The starting design is a 76-residue minibinder against a PAS domain S-box-containing protein from an unclassified Paenibacillus. Its three helices lie mostly against the target's strands, with a long loop between helices 2 and 3. All structures and binding outcomes here are computed predictions, not experimental measurements.

Target: MSILITDKDRRIEYISPYFTEVTGYSKEEILGKTPSLLKTDKTRRETYNQLNDMLEAGGRWHFVNRKKNGEEYTEAVLVSSIKNESGEVTHYVGIKEDISEYKRMKKELSDQLYFTSVR

Starting binder: MSDRERRRARAEAFERFADEIERDPAFQEFVAYPRRYPFDPDDPDDPLTPEDERFYRDVFKHLRRILEKYRPVLVL

Backbone model:
């Protein structure tokens, strides 16, 4: 799984080694950038409408992202915030897993069951 | 403590936090059982079950416990 940690302005301060393995972005390329550099138009609009609430309250969601080499992938994300004693957010934590293979296999099974039931 | 020393302490804490997350049984289960990965919480064909909700509640409990361990250094 990948681990991403940002400051309160969503500037990346830490990535785990697996993040580089999955995305192709090195630490030098991505530190100080925002996670929006991974964004695609295939993530549902509802996800972005809820993004601020998810970042503040914590939550689980999935995104369709793009690797450095242009390959798209779907990830499940667990999000939490880190707050100081005053209750102010200092960091956001994202714990991420590439679920592209699982999603593909689940869709194939669903399509097969649908075609069977229609007949 | 200088800005450089503060940044180094946070980076080391992030590494230890990441290692602890990766070894945690709840997060190992999160990785190992793909059916617990919701694709779309609003999809009527793939709703979260009560079992999935309990699982995610437990995962977030572990996440918060581990975060609190490192919070004093992370908020420097």
């Amino acid at each position: 799984m990948s681990i991403l940690i940002t400051d309160k302005d969503r500037r990346i301060e830490y990535i785990s080694p697996y993040f580089t393995e999955v995305t192709g972005y090195s630490k030098e390329e991505i530190l100080g950038k925002t996670p929006s550099l991974l964004k695609t138009d295939k993530t549902r609009r509802e996800t972005y409408n809820q993004l601020n609430d998810m970042l503040e309250a914590g939550g689980r969601w999935h995104f369709v992202n793009r690797k450095k080499n242009g390959e798209e992938y779907t990830e499940a994300v667990l999000v939490s915030s880190i707050k100081n004693e005053s209750g102010e957010v200092t960091h956001y934590v994202g714990i991420k897993e590439d679920i592209s293979e699982y999603k593909r296999m689940k869709k194939e099974l669903s399509d097969q069951l649908y075609f069977t039931s229609v007949r | 403590m200088s800005d450089r020393e503060r940044r180094r302490a946070r980076a080391e804490a992030f590494e230890r936090f990441a290692d602890e997350i990766e070894r945690d049984p709840a997060f190992q289960e999160f990785v190992a059982y793909p059916r617990r990965y919701p694709f779309d919480p609003d999809d009527p064909d793939d709703p979260l079950t009560p079992e999935d909700e309990r699982f995610y509640r437990d995962v977030f409990k572990h996440l918060r416990r581990i975060l609190e361990k490192y919070r004093p250094v992370l908020v420097l």

Helix 1 sets F14, F17, A18 and I21 against a largely hydrophobic surface that includes target I3, I5, Y14 and V93. Helix 2 covers target M1, L78 and E97, the loop reaches target Y102 and K106, and helix 3 runs from target R60 past I82 to H91. Each trial mutates the parent, meaning the best design so far.

## Trial 1: Y37F

Y37F is expected to leave binding level with the parent. The loop tyrosine only grazes target I99 and Y102, while the phenylalanine rests on target A76. The hydroxyl seems dispensable, but removing it earns nothing, so Y37 stays.

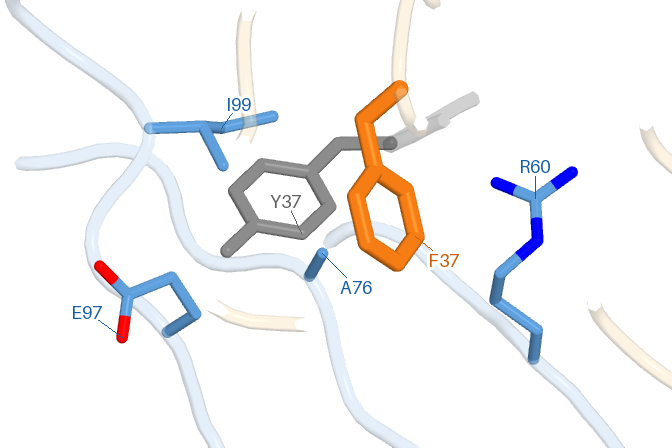
Y37F near target R60, A76, E97 and I99, with the old side chain gray, the new one orange and target residues blue. Dashes in these pictures mark polar contacts in a single prediction; a bond that most other predictions lack is treated as absent in the text.

## Trial 2: F17W

With F17W installed, the binder is predicted to be far inferior. F17, on helix 1, packs against target I5 and V93. Tryptophan keeps both and adds target I3, but the binder's I21 loses target M1 and I3. The larger ring probably crowds its neighbor off the surface, and the mutation is dropped.

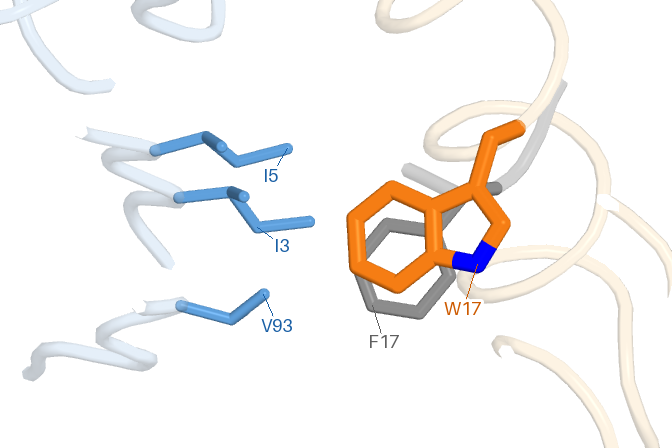
F17W with target I3, I5 and V93.

## Trial 3: E53D

The prediction for E53D is essentially unaltered binding. Neither acid makes a steady target contact from this helix 3 position, which may be why length matters little. Nearby, the binder's Y56 and F60 lose target L78 while F60 gains target G58 and S80. The parent stands.

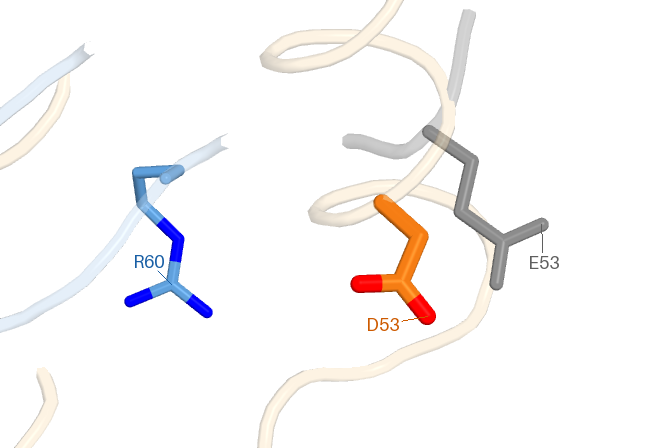
E53D near target R60.

## Trial 4: E15D

Binding is expected to hold steady with E15D. On helix 1, both glutamate and aspartate pack against target Y14 and hydrogen bond to it. The shorter carboxylate apparently does the same job, and E15 is retained.

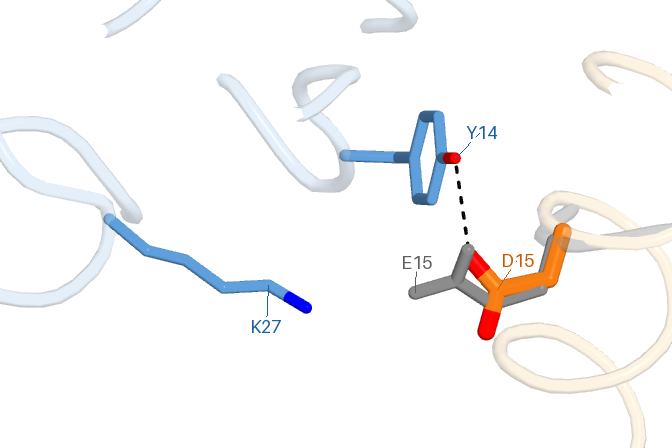
E15D with target Y14 and K27.

## Trial 5: P38H

P38H gives a binder predicted to be about equivalent. The loop proline has no steady target contact in this parent, and histidine merely brushes target Y102 and K106. Such a glancing approach presumably buries too little surface to matter, so P38 remains.

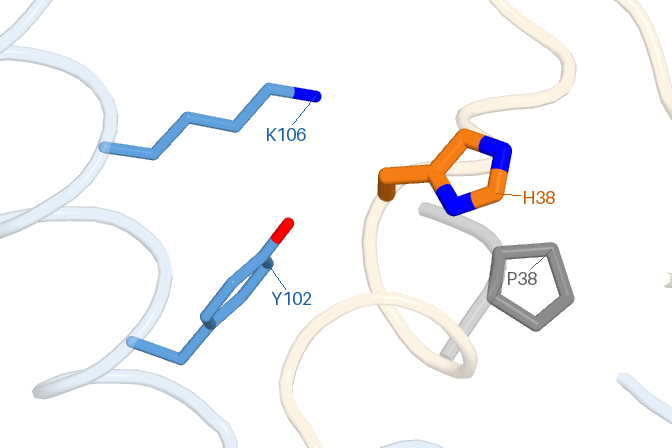
P38H near target Y102 and K106, with the old binder laid onto the new pose.

## Trial 6: I21F

For I21F, the model returns severely impaired binding. The helix 1 isoleucine sits among target M1, I3 and I95, whereas phenylalanine keeps only I95. The binder's F30 also loses target E97. A flat, rigid ring seems a poor fit where a compact branched chain nestles, and it is rejected.

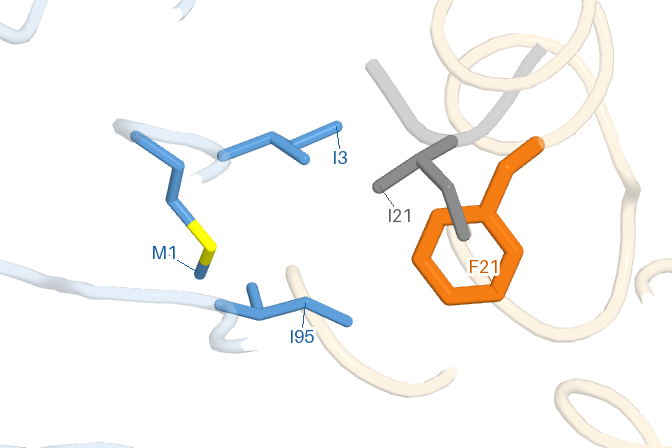
I21F with target M1, I3 and I95.

## Trial 7: L67I

With L67I, predicted binding increases over the parent. Both isomers pack on target I82 from helix 3, so the local contact does not explain the gain. The differences lie elsewhere: binder F17 gains target I82, and binder A18 and E22 gain target I3, while binder I21 loses target M1 and binder R71 loses target I82. The helices may settle a little differently. L67I becomes part of the parent.

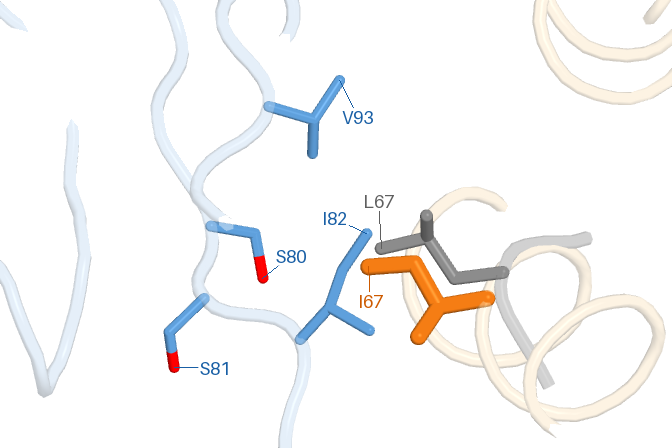
L67I with target S80, S81, I82 and V93.

## Trial 8: I21Y

I21Y is predicted to make a much poorer binder. In this parent I21 rests on target I3, and tyrosine contacts target I95 instead. Binder F17, A18 and F27 lose target I82, I3 and I95, respectively. As with phenylalanine, ring bulk probably disturbs the surrounding packing, so isoleucine is kept.

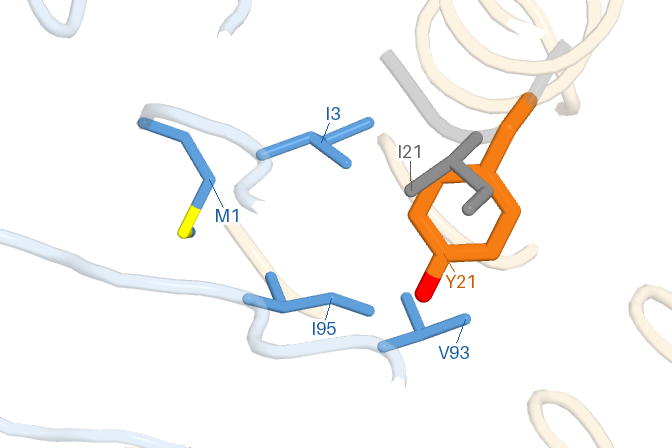
I21Y with target M1, I3, V93 and I95.

## Trial 9: I21W

The computed result for I21W is greatly weakened binding. Despite its size, tryptophan makes only marginal contact with target I3 and I95, replacing isoleucine's packing on I3. Binder F17 comes off target I5 and I82, and binder A18 off target I3. The indole likely props helix 1 away from the surface, and it is discarded.

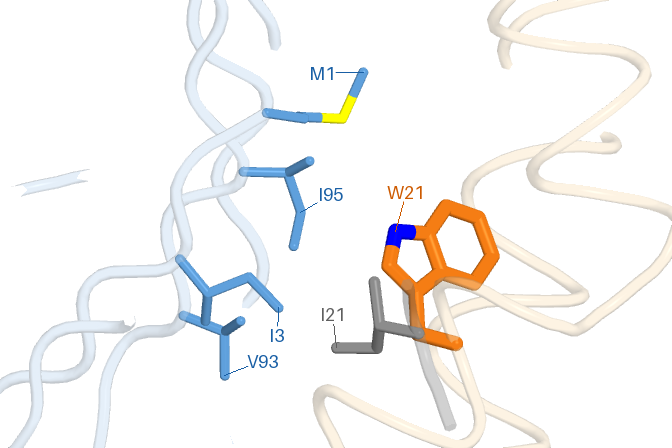
I21W with target M1, I3, V93 and I95.

## Trial 10: L74I

Binding is expected to rise with L74I. Near the end of helix 3, leucine only skims target I82 and H91, while isoleucine packs against both. Branching closer to the backbone plausibly puts nonpolar bulk where these residues can meet it. Farther away, binder I21 regains target M1 and binder P34 and Y37 gain target Y102 and E97, though binder F14 and F17 lose target H91 and I82. L74I is carried forward alongside L67I.

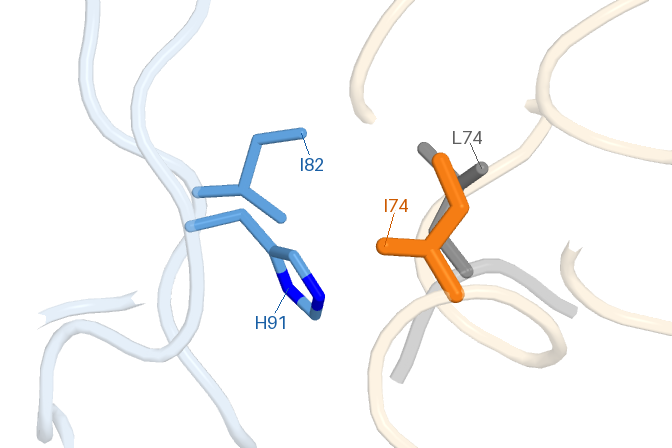
L74I with target I82 and H91.

## Trial 11: A11Q

With A11Q in place, the binder is predicted to match the parent. Alanine has no steady contact from helix 1, and glutamine reaches the backbone of target E13 with a hydrogen bond. Meanwhile, binder E15 loses its hydrogen bond to target Y14, and binder D40 its salt bridge to target K103. These changes may cancel, and A11 stays.

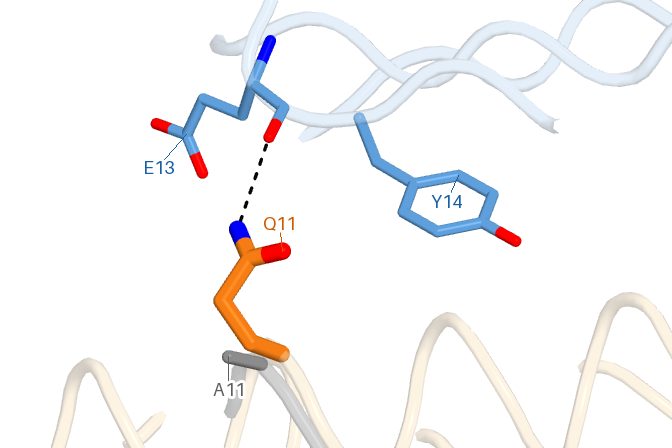
A11Q with target E13 and Y14.

## Trial 12: P38L

The model reports little change in binding for P38L. In this parent the proline packs on target R60, H62 and A76, with a backbone hydrogen bond to H62. Leucine lies against target Y102 and K103 instead. The loop appears to have alternative arrangements of similar merit, and the parent is unchanged.

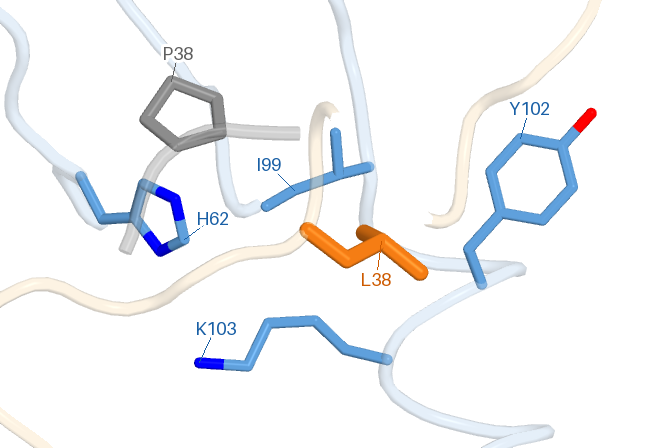
P38L with target H62, I99, Y102 and K103, with the old binder laid onto the new pose.

## Trial 13: F14M

F14M is expected to keep binding about where it is. Methionine takes over the phenylalanine's packing on target I5 and Y14, suggesting that a long, flexible nonpolar chain can stand in for the ring on helix 1. With no advantage, it is not adopted.

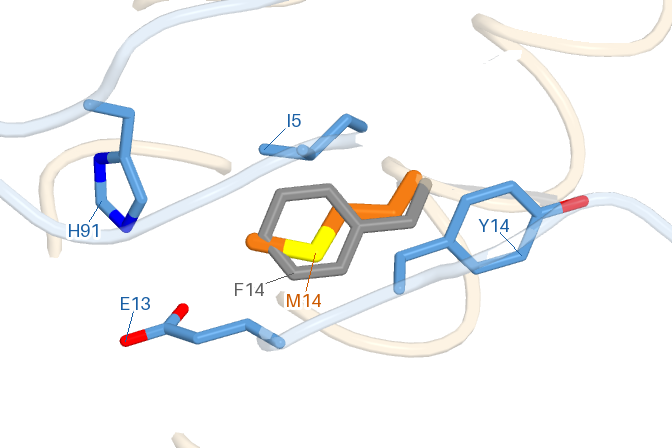
F14M with target I5, E13, Y14 and H91.

## Trial 14: F14N

The F14N binder is predicted to fall far below the parent. Asparagine still touches target I5 and Y14, but binder E15 loses its hydrogen bond to that tyrosine, and binder V75 leaves target N84 and T90. Since methionine is tolerated, the likely problem is a small polar amide covering a hydrophobic patch poorly. F14 is kept.

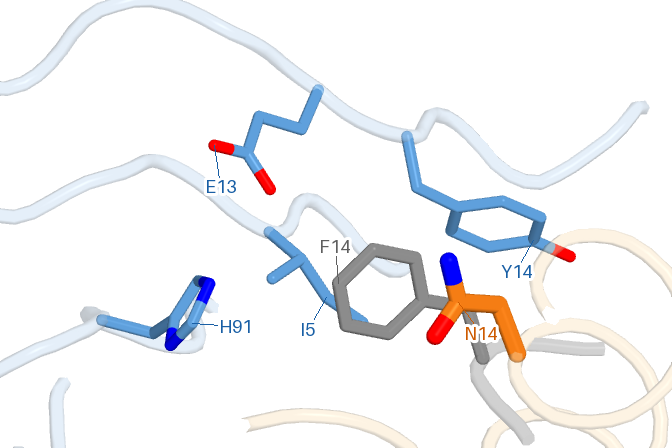
F14N with target I5, E13, Y14 and H91.

## Trial 15: D46H

Modelled binding is about the same for D46H. The loop aspartate packs against target K106 and forms a salt bridge with it, while histidine keeps only the packing. The ion pair may be worth little because water competes for both charges. D46 remains.

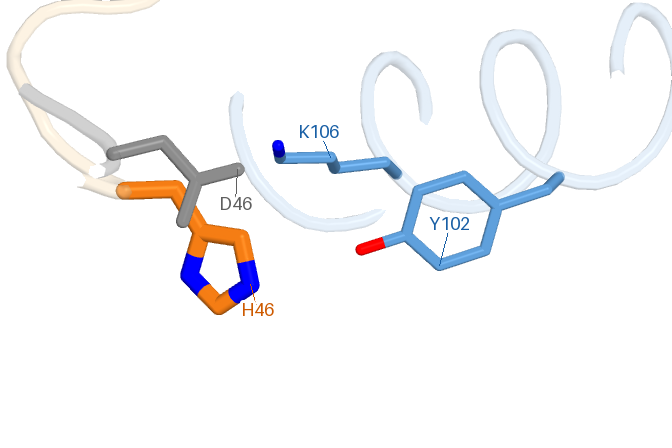
D46H with target Y102 and K106.

## Trial 16: F39N

With F39N, binding is expected to stay level. The phenylalanine lies only loosely against target R60 and H62, and asparagine just grazes R60, so there is probably little to lose. Binder Y37 also gives up target A76, E97 and I99 without evident cost. The mutation is not kept.

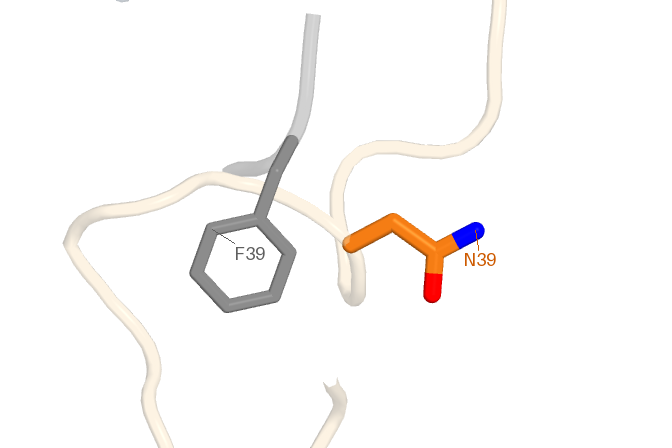
F39N, with no target residue close enough to be drawn.

## Trial 17: I67S

I67S yields a binder predicted to be comparable to the parent. Serine hardly reaches target I82, on which isoleucine packs, and binder F14 gains target H91. This argues against direct hydrophobic contact as the source of the L67I gain. Relief from leucine's shape could fit both results, though the contacts do not establish it. I67 stays.

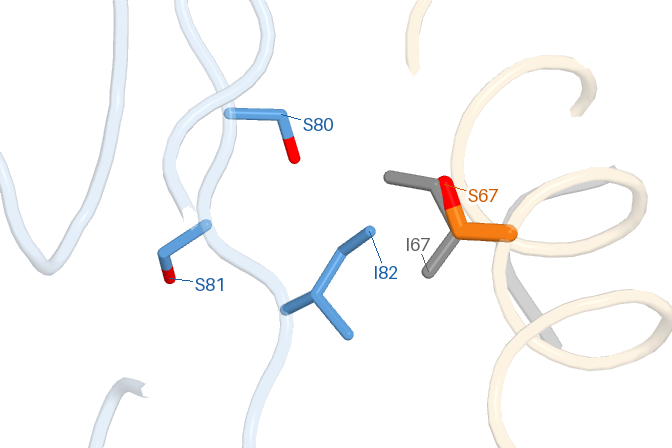
I67S with target S80, S81 and I82.

## Trial 18: A18L

The prediction for A18L is drastically impaired binding. Alanine's methyl group sits against target I3 and Y14, and with leucine the model cannot place the binder reliably, so there are no new contacts to interpret. Helix 1 probably approaches too closely here to admit the larger side chain. A18 is retained.

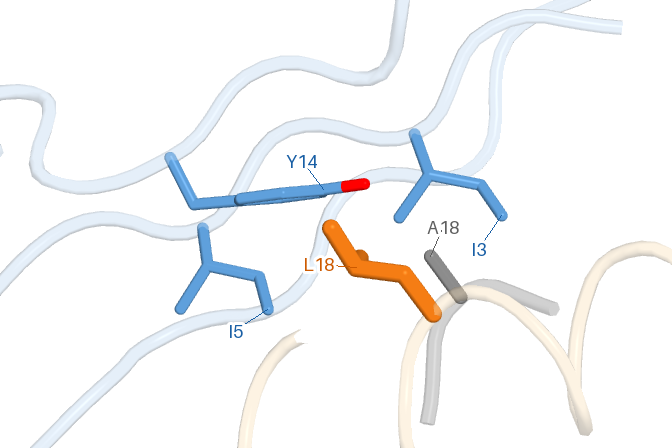
A18L near target I3, I5 and Y14, with the variant laid onto the earlier design's pose.

## Trial 19: R35Y

R35Y is expected to bind about as well as the parent. Both loop residues pack on target Y102, suggesting that this contact needs some side-chain surface but no positive charge. Binder L48 gains target R60 as binder Y37 loses target A76 and E97, and the parent stands.

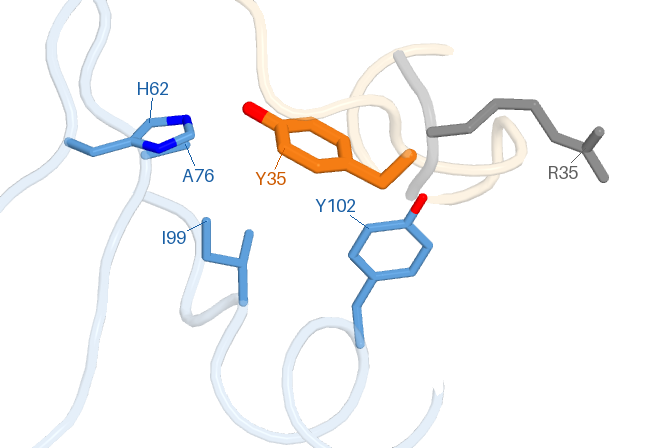
R35Y with target H62, A76, I99 and Y102.

## The final design

The best design is L67I/L74I. It is predicted to bind far better than the start, and its interface is modelled with confidence.

Final binder: MSDRERRRARAEAFERFADEIERDPAFQEFVAYPRRYPFDPDDPDDPLTPEDERFYRDVFKHLRRIIEKYRPVIVL

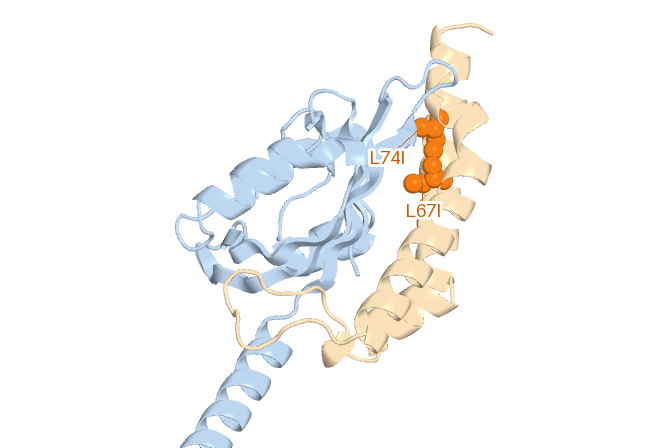
The final complex, with the target pale blue, the binder pale orange and the side chains changed by L67I/L74I as orange spheres.

## What the target wants

The predictions favor a close, nonpolar fit of helix 1 against target M1, I3, I5, Y14 and V93. On the binder, that means phenylalanine or methionine at 14, phenylalanine at 17, a small residue such as alanine at 18 and isoleucine at 21. Either acid at 15 can hydrogen bond to target Y14.

On helix 3, they favor isoleucine at 74 against target I82 and H91. Isoleucine is also preferred to leucine at 67, although serine does about as well in the final background. Binder F27, F30, V31, Y56, F60 and L63 extend the packing across target M1, L78, S80 and I95, but their preferences are untested.

The long loop is permissive: the mutations tried at 35, 37, 38, 39 and 46 neither help nor harm predicted binding. The changes the predictions warn against all lie on helix 1: asparagine at 14, tryptophan at 17, leucine at 18 and aromatic rings at 21.